The nanobody studied here covers a helical surface near the N-terminus of its target, an MqsR family toxin from a type II toxin-antitoxin system in Bacillales. Leucine, phenylalanine and valine side chains form a hydrophobic strip on this surface, with polar and charged residues alongside.

Target sequence: MSLSLQQQLLEFVKKDQVKKFLDRLRKLDVTFTFDREDESRNRDTMTKLGLMETKEVYDIIRILEYTDYSSGPEENTSPYAPKFFKDGEVWKFGKVVKGLVELEVYIKVCFKEHKGKGYTACISFHEPHSKINYPLK

Starting nanobody: QVQLQESGGGLVQPGGSLRLSCAASGSDFDFYYEGWYRQAPGKQRELVAAILSDGRTLYADSVKGRFTISRDNAKNTVYLQMNSLKPEDTAVYYCTALGIDDDRQYWGQGTQVTVSS

Computed backbone of the complex, before any changes:
């Protein structure tokens, strides 16, 4: 592997941006606001893993590491997103979760600042449709 | 808002040395990195050296072993010590920094370094 000096610098910056986002995420209450299109898949994934309450999903989100990062921040373009979060930014992660079974889970979190306060919501928590890329792993 | 001011450029003979300085002024910002780019006539701007927020340094292969980047936090100043200068090092050198709070790239005005006999 031979990364250019520019690419090494850009990867360092992205790593720090993700770490700072995850630090902020850990300090905030994460609300559980699934897109309506995703709701059954999110519930199915929770059931397969044996996660009975949304607090257990919050606990998994709070232990995300920068190596779990997939993409973001991105504009929230979902037509089914909660109204409050439609102008927020989306961060996407993947994580292998061990519950009743072991599953790779796609995680989408939306973040928004409003009147000086940060707000987050878990939008997606389900098995991926396609392979998750991990650019910082 | 941050302003970057370079100094230390000039004319020097091959094999000589120069020390560039980049002083940051304005609000008290943290940076992901601070660094130096250079641009020779007719060429694209290229990254020469960077000092990361965690203290690590990165160098282009063409300057490794000859150039040293360092930072004085008390003075908000980054230095580029350039030794064993070659005619190929002739360029305008630009100081740059990427702000953590605003994700904005800041640039100095540039300082000419000319290595000629």
């Amino acid at each position: 592997m031979s990364l250019s000096l520019q690419q090494q610098l850009l990867e360092f910056v992205k790593k720090d941006q993700v770490k700072k986002f995850l630090d902020r995420l850990r300090k905030l209450d994460v609300t559980f606001t699934f897109d309506r299109e995703d709701e059954s898949r999110n519930r199915d994934t929770m059931t397969k893993l044996g996660l009975m309450e949304t607090k257990e999903v919050y606990d998994i989100i709070r232990i995300l590491e920068y190596t779990d990062y997939s993409s973001g921040p991105e504009e929230n373009t979902s037509p089914y997103a909660p109204k409050f979060f439609k102008d927020g930014e989306v961060w996407k992660f993947g994580k292998v979760v061990k519950g009743l079974v072991e599953l790779e889970v796609y995680i989408k979190v939306c973040f928004k600042e409003h009147k000086g306060k940060g707000y987050t919501a878990c939008i997606s928590f389900h098995e991926p449709h396609s392979k998750i890329n991990y650019p910082l792993k | 808002q941050v302003q970057l001011q370079e100094s230390g450029g000039g004319l020097v003979q091959p094999g000589g040395s120069l020390r560039l300085s980049c002083a940051a002024s304005g609000s008290d910002f943290d940076f992901y990195y601070e660094g130096w780019y250079r641009q020779a006539p007719g060429k694209q701007r290229e990254l020469v050296a960077a000092i990361l927020s965690d203290g690590r340094t990165l160098y282009a292969d063409s300057v490794k072993g000859r150039f040293t980047i360092s930072r004085d936090n008390a003075k908000n100043t980054v230095y580029l010590q350039m030794n064993s200068l070659k005619p190929e090092d002739t360029a305008v050198y630009y100081c740059t920094a990427l702000g953590i709070d605003d994700d904005r790239q800041y640039w100095g005005q540039g300082t000419q370094v000319t290595v000629s006999s």

Residues are numbered sequentially along each chain, not by an antibody scheme. At the start, binder Y33, L47, A50, L52, D54, L58 and L98 cover the strip, made of target L5, L9, F12 and V13. Binder Y32 and I100 reach its polar end, at target D16, Q17 and K20, while binder Y37 and D103 hydrogen-bond to target Q6 and Q17, respectively.

All structures and binding outcomes here are computed, not measured. The starting nanobody is the first running best.

## Trial 1

Would dropping the Y32V, Y33E, S53N variant from the panel mean missing a better binder?

Prediction: No, drop it; modelled binding declines. The variant has no reliable pose, leaving only the old contacts as evidence. In CDR1, Y32 lies against target V13, D16 and Q17, and Y33 against L9 and V13, while CDR2's S53 grazes target F12 and D16. Removing both rings and placing a charge by the hydrophobic strip could explain the decline.

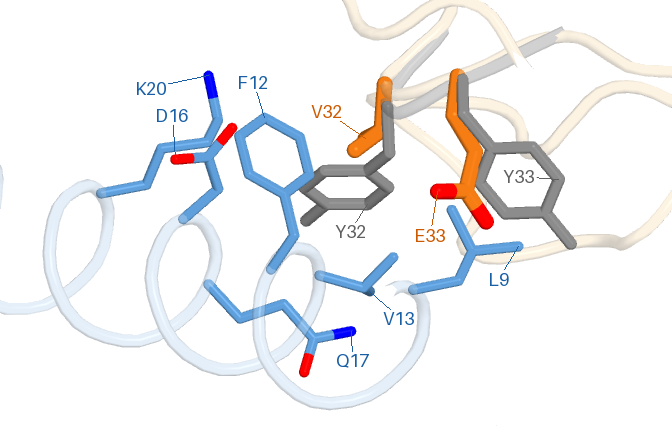
Y32V and Y33E, laid onto the earlier pose near target L9, V13, D16 and Q17, with old side chains gray, new ones orange and target residues blue. Throughout, dashed lines are the polar contacts of just the one model drawn; only those that persist from model to model count as bonds in the text.

## Trial 2

Does L52F make this nanobody a weaker binder of the target?

Prediction: No, it is expected to be a far stronger one. In CDR2, leucine contacts only target F12, whereas phenylalanine reaches L9, F12 and V13. The larger ring probably covers the strip more fully. Binder L58 also gains target F12, and I100 gains a backbone hydrogen bond to target K20, although Y32 loses target V13 and D54 loses F12. L52F is carried forward.

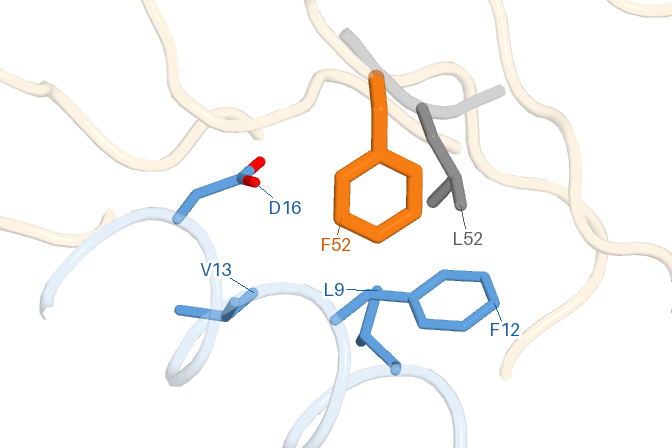
L52F beside target L9, F12 and V13.

## Trial 3

Hypothetically, would Y32R with L58Y make the nanobody worse at binding the target, or better?

Prediction: Far worse, with no dependable pose. In the running best, Y32 rests on target D16 and Q17, and CDR2's L58 fits against target L5, Q8, L9 and F12. Tyrosine may be too bulky for that niche, and arginine may be repelled by target K20, but the two effects cannot be separated.

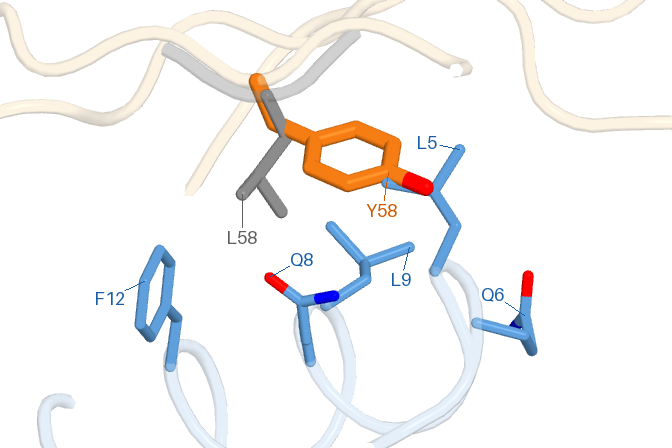
L58Y, laid onto the earlier pose near target L5, Q8, L9 and F12.

## Trial 4

Would Y32N likely compromise the binder's hold on the target?

Prediction: Yes, the computed hold weakens greatly, and the binder cannot be placed with confidence. Asparagine offers hydrogen bonds but lacks the broad ring that lies on target D16 and Q17. This version of the binder appears to depend on that packing.

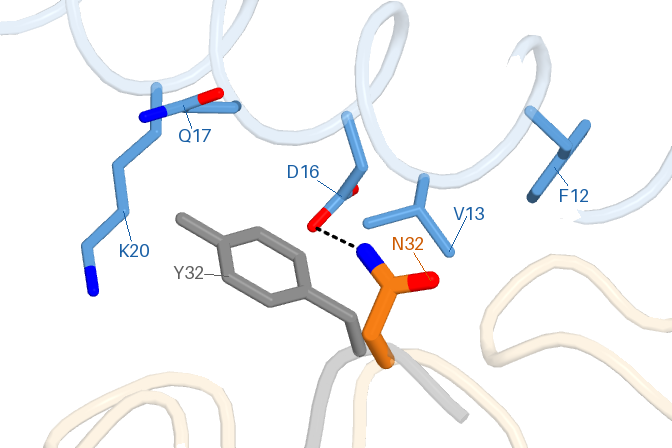
Y32N near target V13, D16 and Q17.

## Trial 5

Is the L58E variant worse at binding the target than the running best?

Prediction: Yes, much worse, and its position on the target is uncertain. Leucine sits among target L5, Q8, L9 and F12, a mostly nonpolar group. Glutamate would probably have to shed water there without a positive partner to compensate.

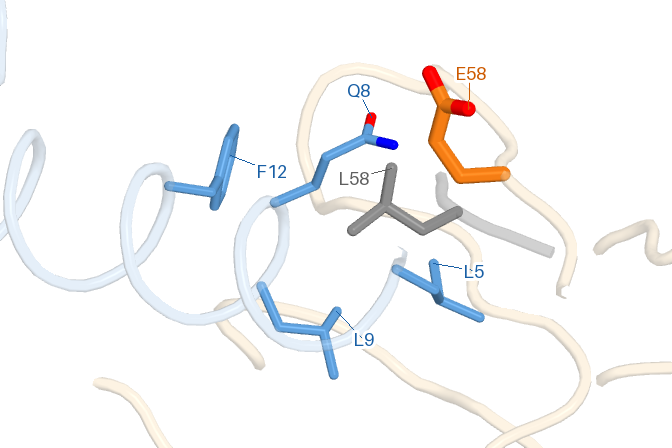
L58E among target L5, Q8, L9 and F12.

## Trial 6

After Y33R and F52Y, how well does the nanobody bind?

Prediction: Probably far less well than before; no convincing pose emerges. Both original rings contact target L9 and V13, and binder F52 also meets target F12. Adding a charge and a hydroxyl over this greasy surface is plausibly costly, though either mutation could dominate.

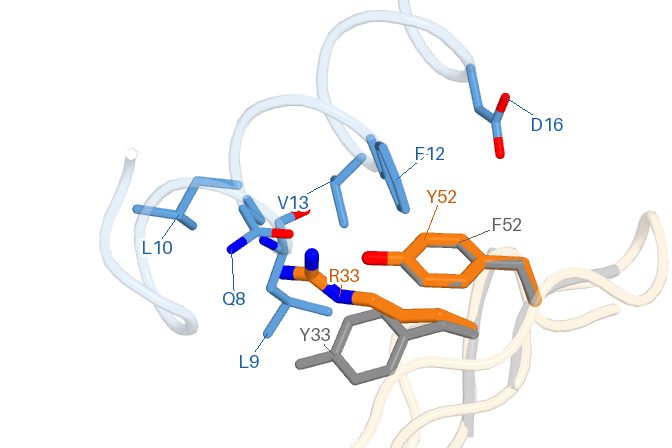
Y33R and F52Y, laid onto the earlier pose by target L9, F12 and V13.

## Trial 7

If the variant with Y32M and F52L leaves the panel, is a better binder missed?

Prediction: No, predicted binding falls sharply. Methionine contacts target F12, V13 and D16, giving up the tyrosine's contact with Q17. Leucine 52 keeps only target F12. Binder L47 and L58 both lose target L9, and L58 also loses F12, which binder D54 regains. Thinner coverage of the strip may explain the fall, consistent with trial 2.

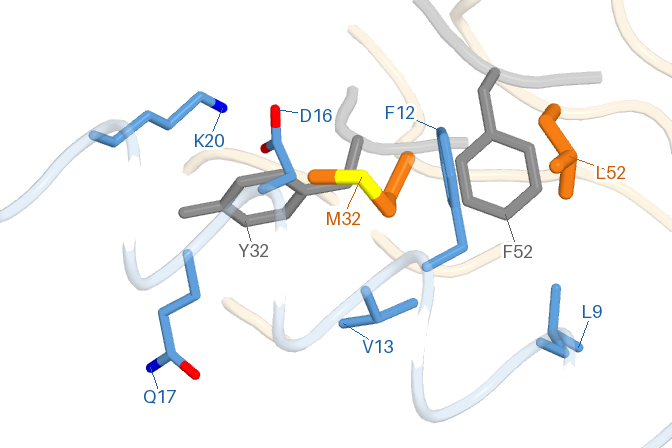
Y32M and F52L near target L9, F12, V13 and D16.

## Trial 8

Does I100N weaken binding to the target?

Prediction: Yes, by a large margin, and no pose is trustworthy. I100, in CDR3, lies against target K20 and hydrogen-bonds to it through the backbone. Asparagine could in principle keep a backbone bond, so the likelier loss is nonpolar contact with the lysine's carbon chain.

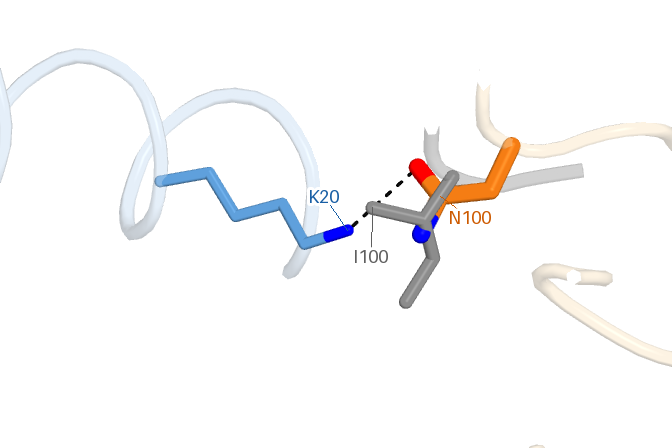
I100N beside target K20.

## Trial 9

Would Y33R, F52L and L58T together make binding worse or better?

Prediction: Much worse, with the pose unresolved. The three original residues collectively cover target L5, Q8, L9, F12 and V13. One becomes charged and two shrink, which probably removes much of the hydrophobic contact, though individual shares are unknown.

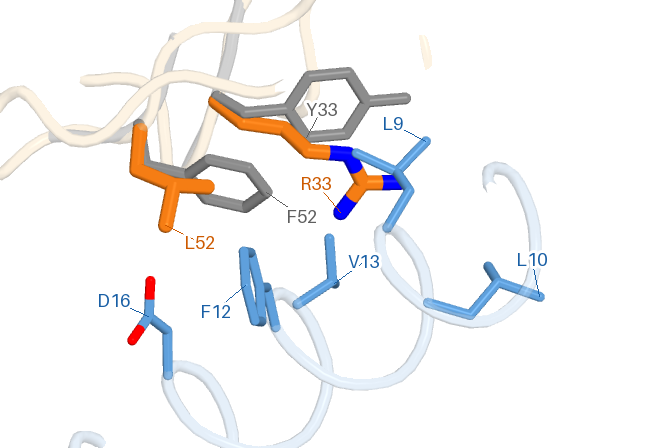
Y33R and F52L, laid onto the earlier pose near target L9, F12 and V13.

## Trial 10

Is Y32D likely to loosen the binder's hold?

Prediction: Yes, the expected loss is large, and no reliable placement is found. Aspartate removes the ring resting on target D16 and Q17 and may also repel D16. Since neutral asparagine also fares badly in trial 4, charge is unlikely to be the whole explanation.

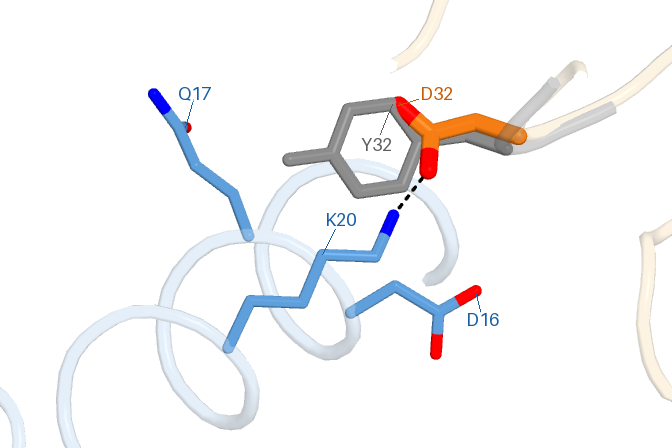
Y32D near target D16, Q17 and K20.

## Trial 11

Is the variant with F52L, Y59L and D103R worse at binding than the running best?

Prediction: No, it is modelled as better. In CDR3, position 103 trades a hydrogen bond to target Q17 for contact with P73 and a salt bridge to E89, on a target strand. Position 59, in CDR2, only brushes target L5 before and after, and leucine 52 again reaches just target F12.

Elsewhere, binder S53 gains a hydrogen bond to target D16, Y32 regains V13 and D54 regains F12. Binder R56 and L58 lose target F12, and I100 loses its backbone bond to K20. The long, positive arginine plausibly outweighs the lost phenylalanine, but it is not tested alone. All three mutations are carried forward.

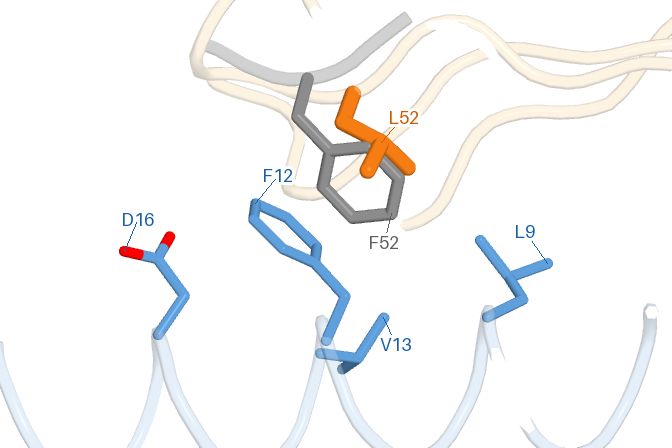
F52L beside target L9, F12 and V13.

## Trial 12

After Y32N and D101S, how well does the nanobody bind?

Prediction: Probably better than before. Asparagine replaces the ring's packing against target V13, D16 and Q17 with a hydrogen bond to D16. Position 101, in CDR3, has no lasting target contact in either form.

Y32N alone is strongly disfavored in trial 4, so either the mutations from trial 11 change what suits this position, or D101S contributes in a way the contacts do not show. Both mutations join the running best.

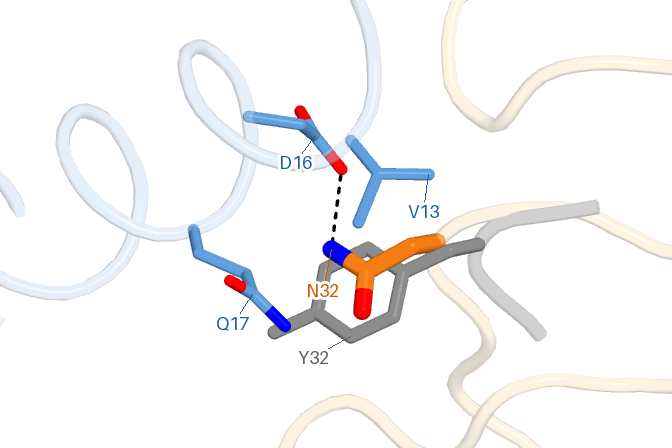
Y32N beside target V13, D16 and Q17.

## Trial 13

Would leaving L59Y out of the panel mean overlooking a better binder?

Prediction: No, computed binding is about the same. Tyrosine, like leucine, only skims target L5, so L59 stays. This suggests that Y59L adds little in trial 11 and indirectly strengthens the case for D103R.

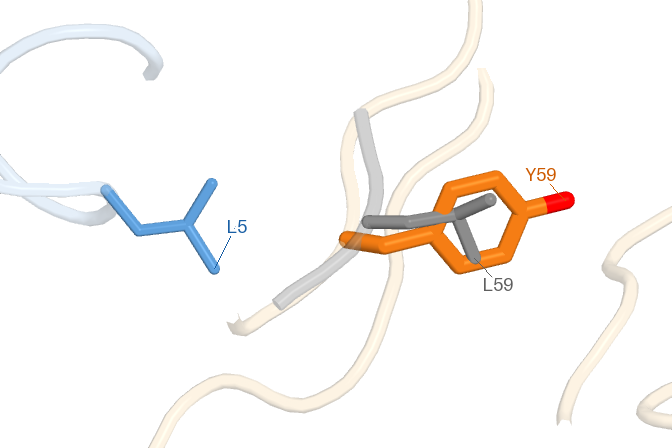
L59Y near target L5.

## Trial 14

Do E34M, G99D and D102N make the nanobody a weaker binder?

Prediction: Yes, weaker. Position 34 in CDR1 and positions 99 and 102 in CDR3 make no persistent target contact before or after, so contacts do not explain the result. Altered loop shape is one possibility, since glycine allows backbone angles that other residues resist.

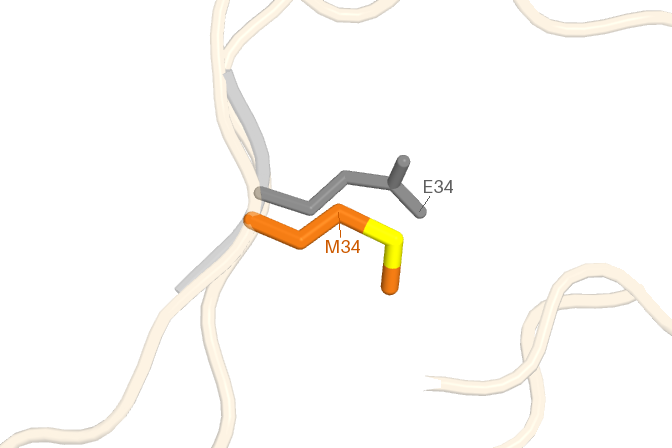
E34M, with no target residue close enough to be drawn.

## Trial 15

Hypothetically, would S53W with L59H make binding worse or better?

Prediction: Far worse. Tryptophan retains serine's hydrogen bonding to target D16 and adds packing against F12 and D16, while histidine 59, like leucine, hardly reaches target L5. Binder N32, A50 and R56 gain contacts with target V13, L9 and F12, respectively, and D54 loses F12. These contacts do not account for the decline, though accommodating the bulky tryptophan might strain the fit.

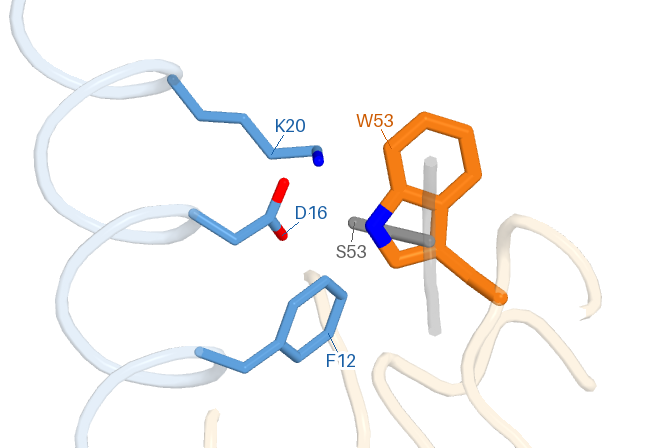
S53W near target F12, D16 and K20.

## Trial 16

Would N32R likely compromise the hold on the target?

Prediction: Yes, the modelled hold is far weaker. Arginine turns the hydrogen bond with target D16 into a salt bridge and touches Q17, but brings its positive charge close to K20. Binder S53 also loses its bond to target D16, and R103 loses contact with P73. Repulsion and these losses probably cost more than the salt bridge returns.

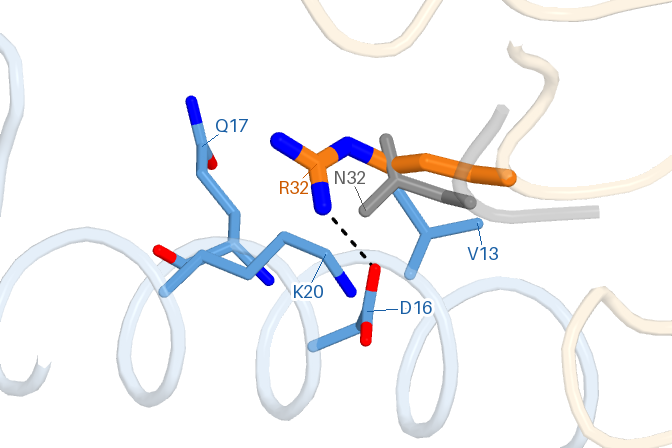
N32R near target D16, Q17 and K20.

## The overall best

The design from trial 12 is the overall best, differing from the start by Y32N, Y59L, D101S and D103R. It is predicted to bind far better than the starting nanobody, with moderate confidence in its modelled interface.

Final sequence: QVQLQESGGGLVQPGGSLRLSCAASGSDFDFNYEGWYRQAPGKQRELVAAILSDGRTLLADSVKGRFTISRDNAKNTVYLQMNSLKPEDTAVYYCTALGISDRRQYWGQGTQVTVSS

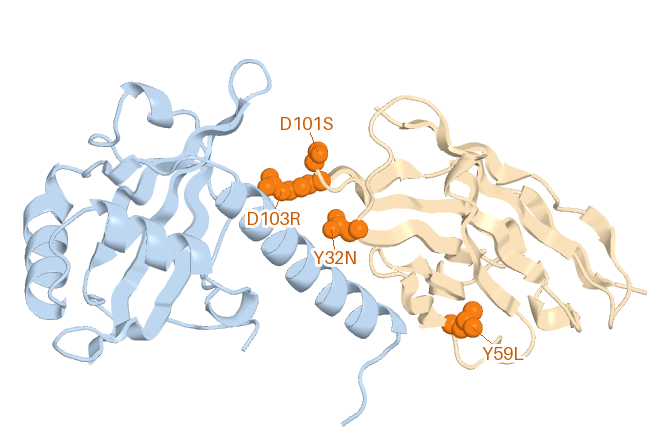
The whole final complex, with the target pale blue, the binder pale orange and side chains that differ from the start as orange spheres.

## What this target wants

The predictions favor nonpolar coverage of target L5, L9, F12 and V13, supplied by binder Y33, L47, L52, L58 and L98, with I100 against target K20. At position 52, phenylalanine does far better than leucine in the only isolated comparison, but it is untested in the final design.

Around that core, the favored design places polar partners: Y37 for target Q6, small neutral N32 and S53 for target D16, and long, positive R103 for target P73 and E89. Position 32 appears to depend on context, with tyrosine preferred in the earlier designs and asparagine succeeding only alongside the later mutations.

The predictions argue against glutamate at 58, asparagine at 100, and either charge at 32, where target D16 and K20 both lie nearby. Charged residues at 33 and tryptophan at 53 also look unfavorable, although that evidence comes only from combined mutations.